# Tuning a nanobody against a RelE/ParE family toxin

The target was a type II toxin-antitoxin system RelE/ParE family toxin from Roseburia inulinivorans.

Target sequence: MFKIIFYEDKNGKCELQRYLIELKRKADNGNKNARINLNKIVAYIDMLEEMGTRIGEPITKHLYGEIWELRPQGNRILYAYYENDTFILLHHFKKKTRKTPKRELEKAVNNLQDYRERMEK

Starting nanobody, numbered sequentially along its chain: QVQLQESGGGLVQAGGSLRLSCVASGRTGGIKFMVWFRQAPGKERKFVAAIHGDVTIYAESVKGRFTISRDNAKNTVHLQMNSLKPEDTAVYYCHSADGRVDQQYWGKGTQVTVSS

Predicted structure:
């Protein structure tokens, strides 16, 4: 069983958490697509927490270097392993193409570097 | 101790159907989710389907043909396999994870063989 951390920037903002809160608000107000989307994202995060990367495709996939990808339908969550059985959820984006754009990967790499620098202090 | 037991495998003609079951025993609480994997001879174990609450997830190769379902009263998960193809031939394993137990559990597997 792994620990899941949501990356927060230097100002304490977590875009993934904000997105999930908005999905929950819409779902609680009767939006069926928001409920389906929310439930899938939660299930994928829970599977990562319980099984790590061994669950494999189509749930998760290695991308480049330390960066992995959770693949809930319509969404992508870029994450990395960080010591002591911990995964850090670094960046979320809505899927537009089959391949992950370089820009999204670069954001995840930069967020991982930011996290490491702040934790080393 | 938690034990998983798969059943329902067998030999079937292409286009046929089988229903696999995975029964968990030794638990005092519900299974958080269950995953079916399969392993063909000489190949790595591959994801087939998962059920987590009301969420079901399928490998692309089985989507539309296989259906995963859960019976919480019997602590059992089923995999209904329709329109079977020779490439579905494998040992099918259920796997369980439980947030209260550190060890992951695997069943013994059940052989599914689909002839042409």
């Amino acid at each position: 069983m792994f620990k899941i951390i949501f990356y927060e920037d230097k100002n304490g903002k977590c875009e993934l958490q904000r997105y999930l809160i908005e999905l929950k608000r819409k779902a609680d107000n009767g939006n069926k697509n928001a409920r389906i989307n929310l439930n899938k994202i939660v299930a994928y995060i829970d599977m990562l927490e319980e099984m790590g990367t061994r669950i494999g495709e189509p749930i998760t996939k290695h991308l480049y270097g330390e960066i992995w990808e959770l693949r809930p339908q319509g969404n992508r969550i870029l994450y990395a392993y960080y010591e002591n059985d911990t995964f850090i959820l670094l960046h979320h984006f809505k899927k537009k193409t089959r391949k992950t754009p370089k820009r999204e990967l670069e954001k995840a790499v930069n967020n991982l570097q930011d996290y490491r620098e702040r934790m080393e202090k | 101790q938690v034990q998983l037991q798969e059943s329902g495998g067998g030999l079937v003609q292409a286009g046929g159907s089988l229903r696999l079951s995975c029964v968990a025993s030794g638990r005092t609480g519900g299974i958080k989710f269950m995953v079916w994997f399969r392993q063909a001879p000489g190949k790595e174990r591959k994801f087939v389907a998962a059920i987590h609450g009301d969420v079901t997830i399928y490998a692309e190769s089985v989507k539309g043909r296989f259906t995963i379902s859960r019976d919480n009263a019997k602590n059992t998960v089923h995999l209904q396999m329709n329109s079977l193809k020779p490439e579905d031939t494998a040992v099918y394993y259920c796997h369980s994870a439980d947030g209260r137990v550190d060890q992951q559990y695997w069943g013994k597997g059940t052989q599914v063989t689909v002839s042409s």

All structures and outcomes here were computed, and none was measured in the lab.

## 1. Y58→N

Binder Y58, in CDR2, only grazed target P58. Adding Y58→N was predicted to leave binding about the same, so the starting design remained the reference. The asparagine found no steady partner, suggesting that the ring had contributed little.

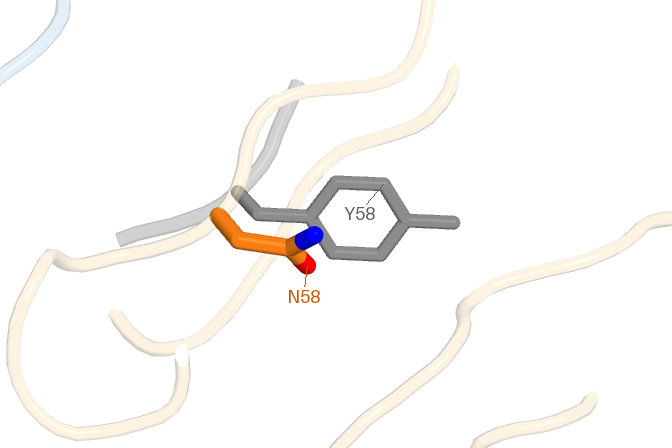
Y58→N, with the old side chain gray and the new one orange; target residues, blue in close-ups, are too distant to appear here. Here and below, any dashes link polar atoms that lie close in one sampled model; the text follows the consensus of the predictions, so the two can differ.

## 2. F33→M and A50→L

F33 in CDR1 rested against target M47 and E50, and A50 in CDR2 against target M47. This mutant's predicted engagement faded sharply. It had no reliable pose, but losing a ring and crowding a small site could each have spoiled the fit.

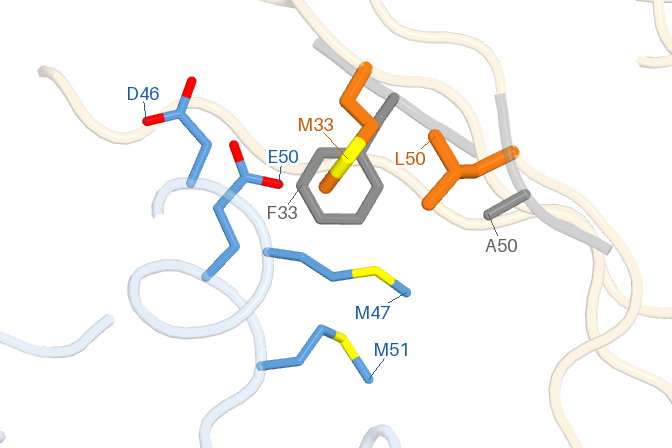
F33→M and A50→L beside target D46, M47, E50 and M51.

## 3. V35→M and V55→Q

V35 in CDR1 brushed target M51, while V55 in CDR2 sat against target N39, K40 and A43. Basically, the pair pushed predicted binding far downward. The binder could not be placed with confidence; either longer side chain may have needed more room than valine.

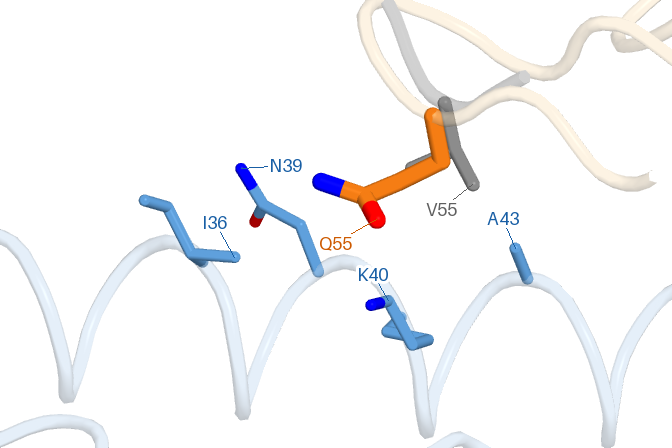
V55→Q beside target I36, N39, K40 and A43.

## 4. H52→L

H52 in CDR2 touched target A43 and hydrogen-bonded to target D46. Adding H52→L was expected to make binding weaker. No dependable pose emerged, but leucine's side chain cannot form that hydrogen bond, a plausible cause.

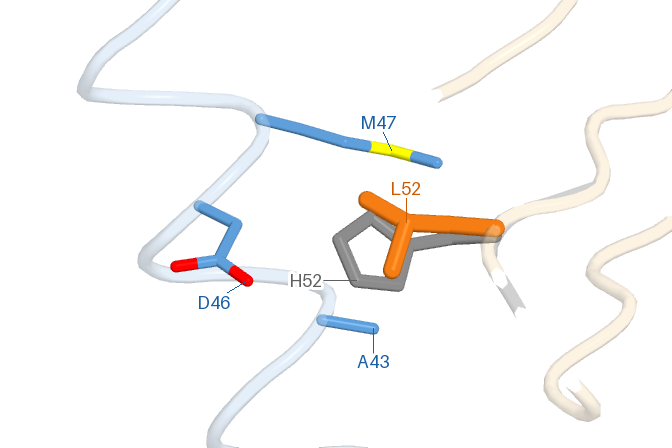
H52→L beside target A43, D46 and M47.

## 5. Q104→G

Q104 in CDR3 had no steady target contact. The Q104→G mutant's predicted engagement intensified, and it became the reference. Glycine had no steady partner either, so contacts did not explain the gain; a freer loop backbone was one possibility.

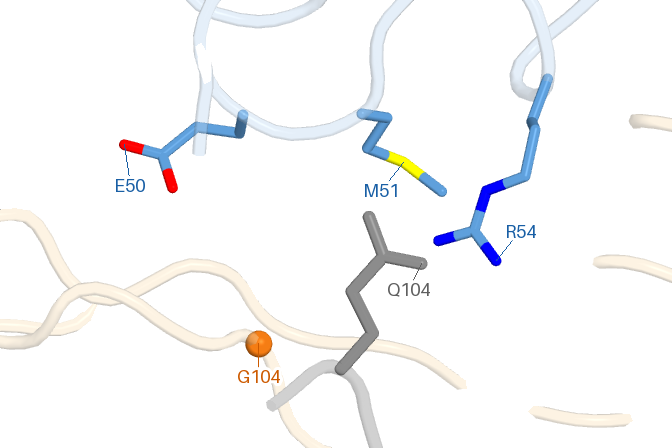
Q104→G with target E50, M51 and R54.

## 6. F33→Y, H52→L and D102→G

Binder F33 lay against target M47, E50 and M51, and binder H52 met target A43 and D46. D102 in CDR3 shared a backbone hydrogen bond with target M1. Together, the substitutions drove predicted binding steeply downward. There was no trustworthy pose to inspect. H52→L had already hurt alone, so the other two could not be judged.

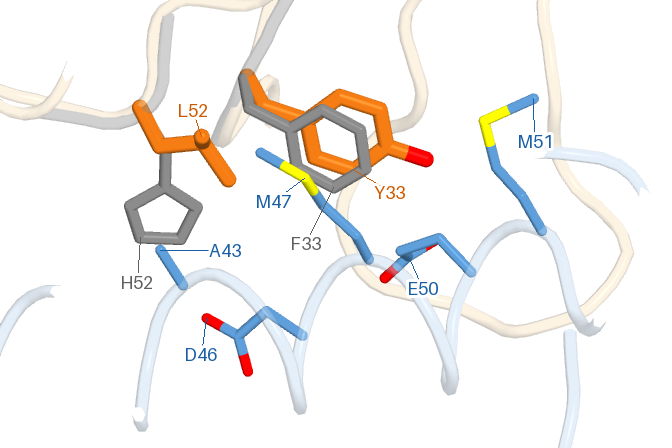
F33→Y and H52→L laid onto the reference pose, with target A43, D46, M47, E50 and M51.

## 7. A97→L and D102→G

In CDR3, A97 touched target E50 and D102 bonded to the backbone of target M1. Adding both substitutions was predicted to weaken binding. L97 gained no partner, G102 only grazed target M1, and binder framework residue F37 lost target I55. Glycine can make backbone hydrogen bonds, so losing this one perhaps reflected a change in loop shape.

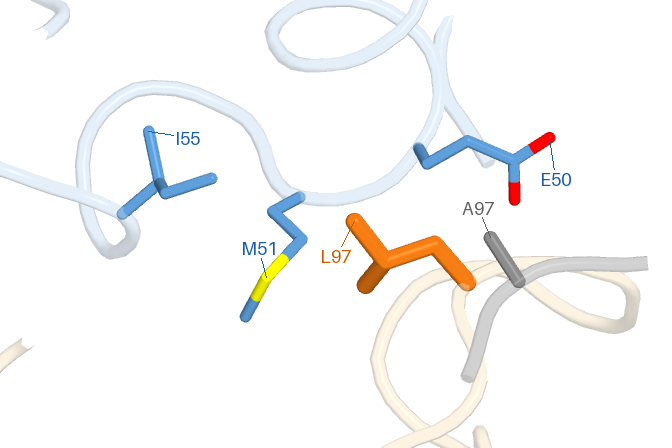
A97→L beside target E50, M51 and I55.

## 8. A59→I and V101→F

A59 in CDR2 skimmed target P58, as V101 in CDR3 did target M1. The mutant's modelled engagement fell greatly. I59 still only skimmed target P58, F101 brushed target M1 and E50, and binder F37 lost target I55. The added bulk bought no firm contact, but these small changes did not explain so large a drop.

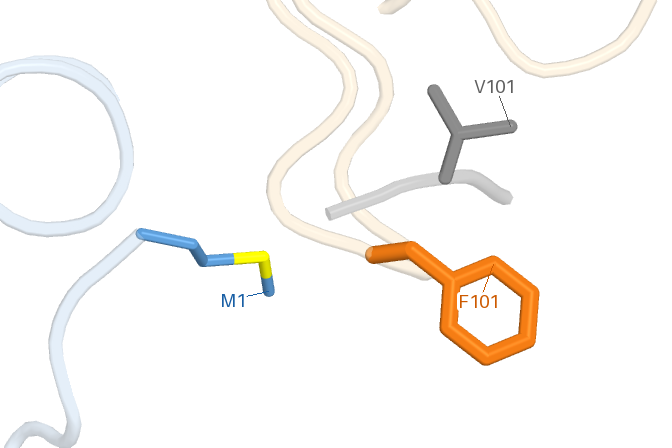
V101→F beside target M1.

## 9. D54→S, A97→Y and D102→K

D54 in CDR2 had no steady partner, binder A97 touched target E50, and binder D102 held the backbone of target M1. Basically, the trio pushed predicted binding upward, and all three joined the reference.

S54 brushed target N39, Y97 spanned target M1 and E50, and K102 traded the backbone bond for a salt bridge to target E49. Binder K32 gained packing against target D46 and binder H95 a hydrogen bond to target E50, although binder F37 lost target I55. Removing two acids and adding a lysine probably suited this acidic helix, but no substitution was tested alone.

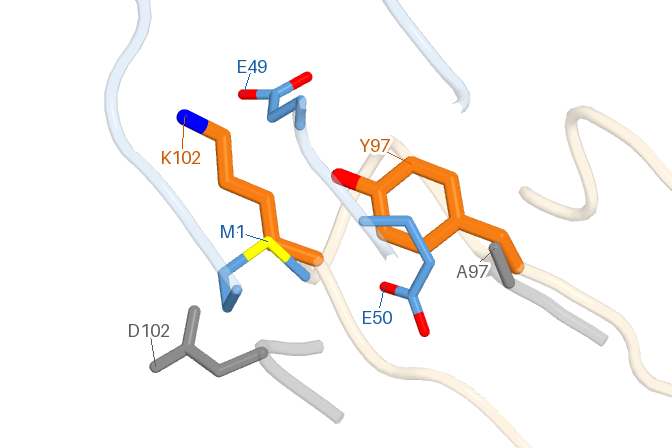
A97→Y and D102→K beside target M1, E49 and E50.

## 10. F33→V and I57→R

Binder F33 covered target D46, M47 and E50, while I57 in CDR2 nestled against target Y44, M47 and I59. Adding this pair was expected to make binding far weaker. The pose was unresolved. Valine may have been too small to replace the ring, and arginine's charge probably suited the hydrophobic patch poorly.

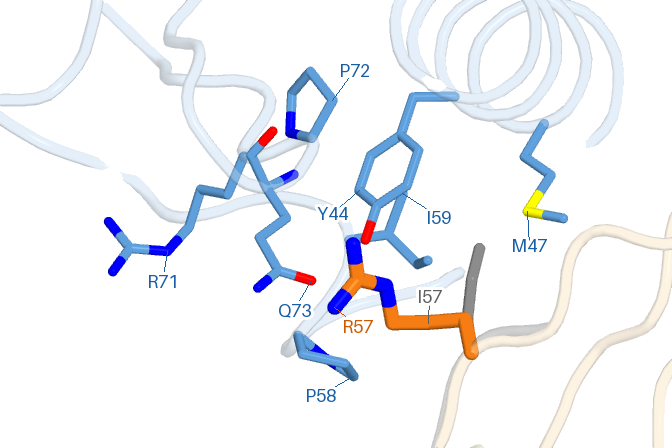
I57→R laid onto the reference pose, with target residues including Y44, M47, I59 and R71.

## 11. Y97→E

Binder Y97 leaned on target M1 and E50. The Y97→E mutant's predicted engagement dropped sharply. E97 touched target M51 and formed a salt bridge with target R54. Binder K32 and F33 lost their packing on target D46, and target M51 met binder F33 instead of F37. The new ion pair apparently could not offset losing the ring and placing an acid near target E50.

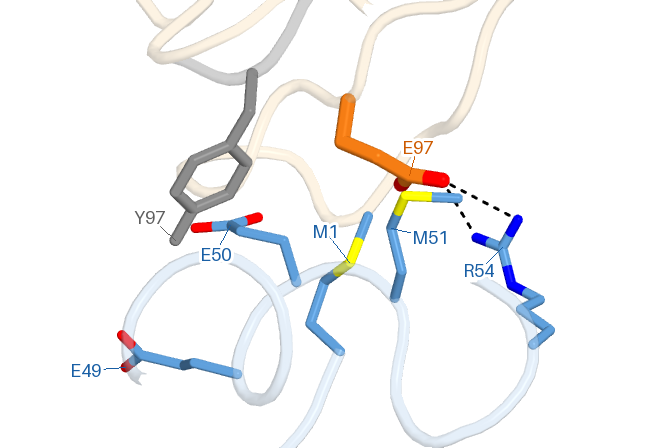
Y97→E with target M1, E49, E50, M51 and R54.

## 12. F33→M and I57→L

Binder F33 contacted target D46, M47 and E50, and binder I57 contacted target Y44, M47 and I59. The pair moved computed binding downward. M33 lost target D46, as did the packing from binder K32, and L57 lost target M47. Binder framework residue F47 exchanged target P58 for target M47. Both replacements were hydrophobic, so shape probably mattered too.

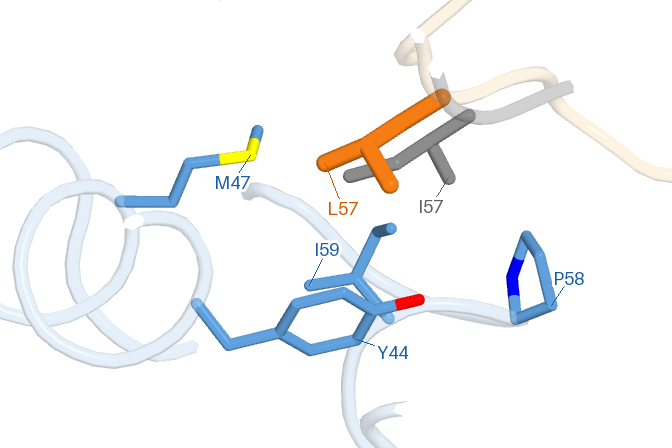
I57→L beside target Y44, M47, P58 and I59.

## 13. V55→N and Y97→N

Binder V55 sat on target N39, K40 and A43, and binder Y97 on target M1 and E50. Adding the two asparagines was predicted to make binding much weaker. N55 kept only target K40, while N97 hydrogen-bonded to target E50 but lost target M1. Target D46 lost its packing with binder K32 and F33 and its salt bridge to the former. The new hydrogen bond seemed a poor trade.

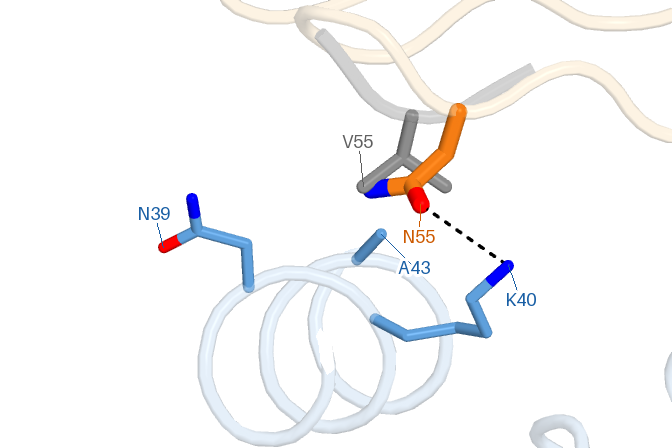
V55→N beside target N39, K40 and A43.

## 14. H52→L

In this reference, binder H52 touched target A43 and D46, hydrogen-bonding to the latter. The H52→L mutant's computed engagement faded steeply. Leucine kept only target A43, binder K32 lost its packing and salt bridge with target D46, and binder F33 lost target E50. The histidine's bond likely helped hold its neighbors in place.

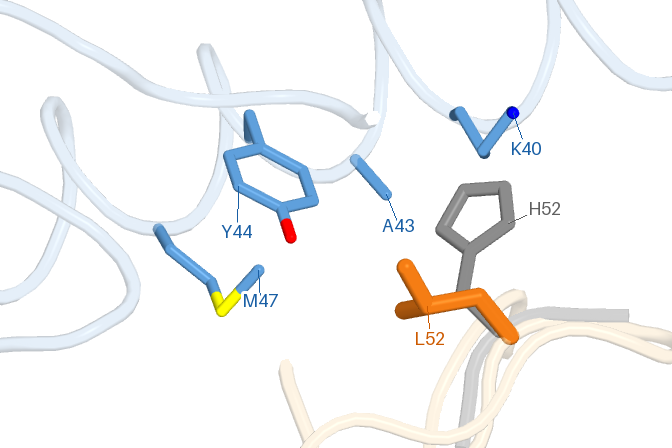
H52→L with the old binder laid onto the new pose, beside target K40, A43, Y44 and M47.

## 15. F33→Y and I57→V

Binder F33 lay across target D46, M47 and E50, and binder I57 across target Y44, M47 and I59. Basically, these substitutions pushed predicted binding upward, and the mutant became the reference.

Y33 kept the ring's contacts and added a hydrogen bond to target E50. V57 gave up target M47, and binder F37 regained target I55. The new hydroxyl was a plausible source of the gain, though the substitutions were not separated.

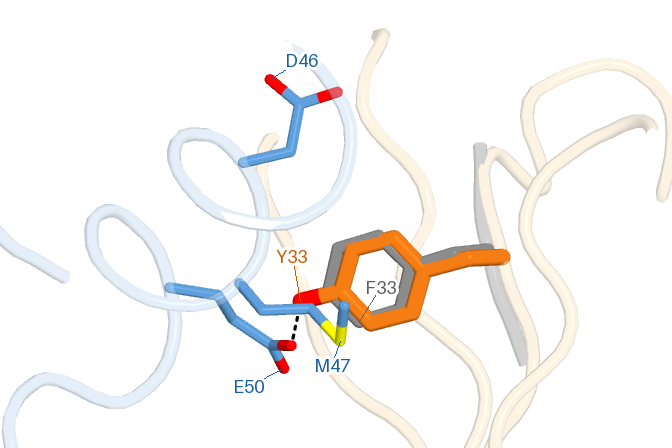
F33→Y beside target D46, M47 and E50.

## 16. Y33→F, Y58→D and G104→S

Binder Y33 covered target D46, M47 and E50, hydrogen-bonding to the last. Binder Y58 and G104 grazed target P58 and E50, respectively. Adding all three substitutions was expected to weaken binding greatly.

F33 lost the hydrogen bond and target D46, D58 still grazed target P58, and S104 had no steady partner. Binder H95 also lost its bond to target E50, and binder K32 and F37 lost packing on target D46 and I55, respectively. This fitted a useful role for the hydroxyl, although either other substitution could have contributed.

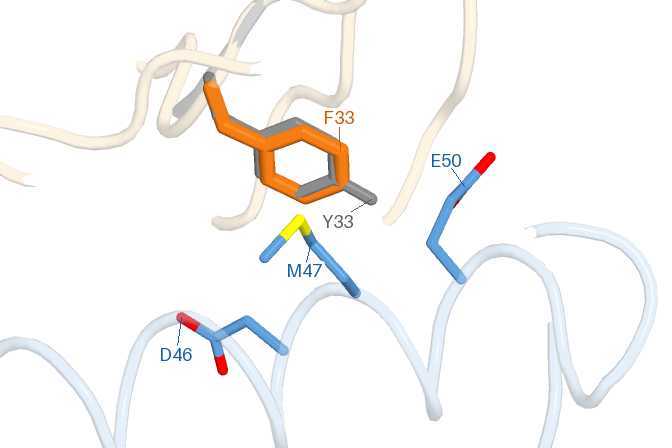
Y33→F beside target D46, M47 and E50.

## 17. V57→F and A59→P

Binder V57 touched target Y44 and I59, and binder A59 skimmed target P58. The mutant's predicted engagement remained about steady, and the reference was kept. F57 additionally reached target A43 and M47, and P59 brushed target E57. The pose shifted, with packing gained elsewhere on target D46 and M51 but lost on target E50, I55 and P58, so the changes probably cancelled.

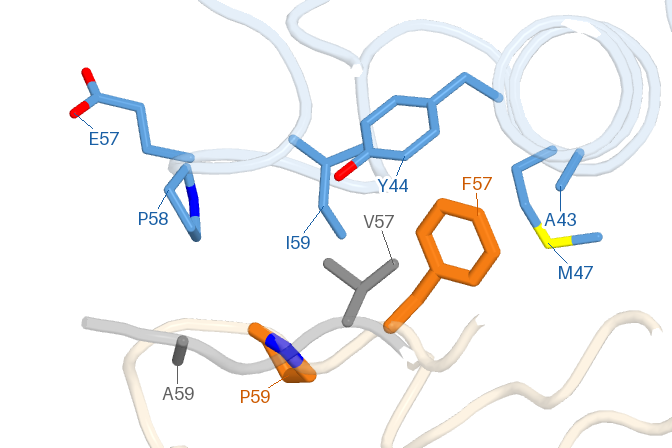
V57→F and A59→P with target A43, Y44, M47, E57, P58 and I59.

## 18. G29→D, V57→I and V101→T

G29 in CDR1 and V101 in CDR3 lacked steady partners, while binder V57 met target Y44 and I59. The trio moved predicted binding essentially nowhere, and the reference stayed. D29 and T101 found no lasting contacts. I57 recovered target M47 as binder V55 lost target A43, apparently an even trade.

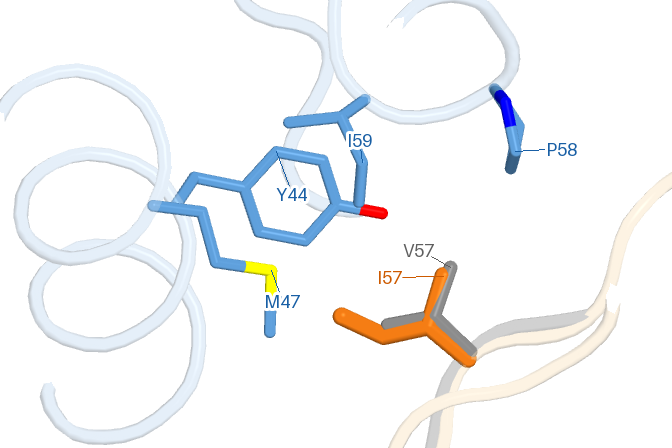
V57→I beside target Y44, M47, P58 and I59.

## What this target wants from a binder

The best design was mutant 15, predicted to bind far better than the start. It carried F33→Y, D54→S, I57→V, A97→Y, D102→K and Q104→G.

Final sequence: QVQLQESGGGLVQAGGSLRLSCVASGRTGGIKYMVWFRQAPGKERKFVAAIHGSVTVYAESVKGRFTISRDNAKNTVHLQMNSLKPEDTAVYYCHSYDGRVKQGYWGKGTQVTVSS

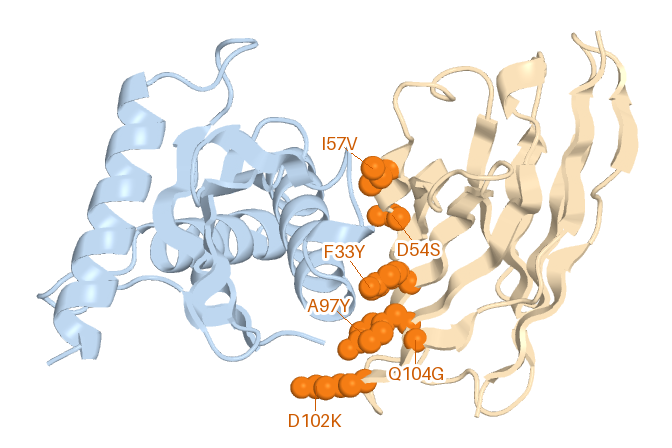
The final complex, with the target pale blue, the binder pale orange and side chains that differ from the start as orange spheres.

Along the target's acidic helix, the predictions favored rings, hydrogen-bond donors and positive charge. Binder K32 and H52 held target D46, binder Y33 and H95 bonded to target E50, and binder Y97 covered target M1 and E50. They also favored glycine at binder position 104, for unclear reasons, and S54 and K102 as a group with Y97.

Hydrophobic side chains carried the rest: binder V55 against target N39, K40 and A43, and framework F37, F47 and W106 over target M51, I55, P58 and I59. Binder position 57, facing target Y44 and I59, appeared to accept valine, isoleucine or phenylalanine.

The predictions argued most directly against H52→L and Y97→E. With less certainty, since other substitutions came along, they also disfavored removing the ring at binder position 33, polar replacements at 55 and arginine at 57.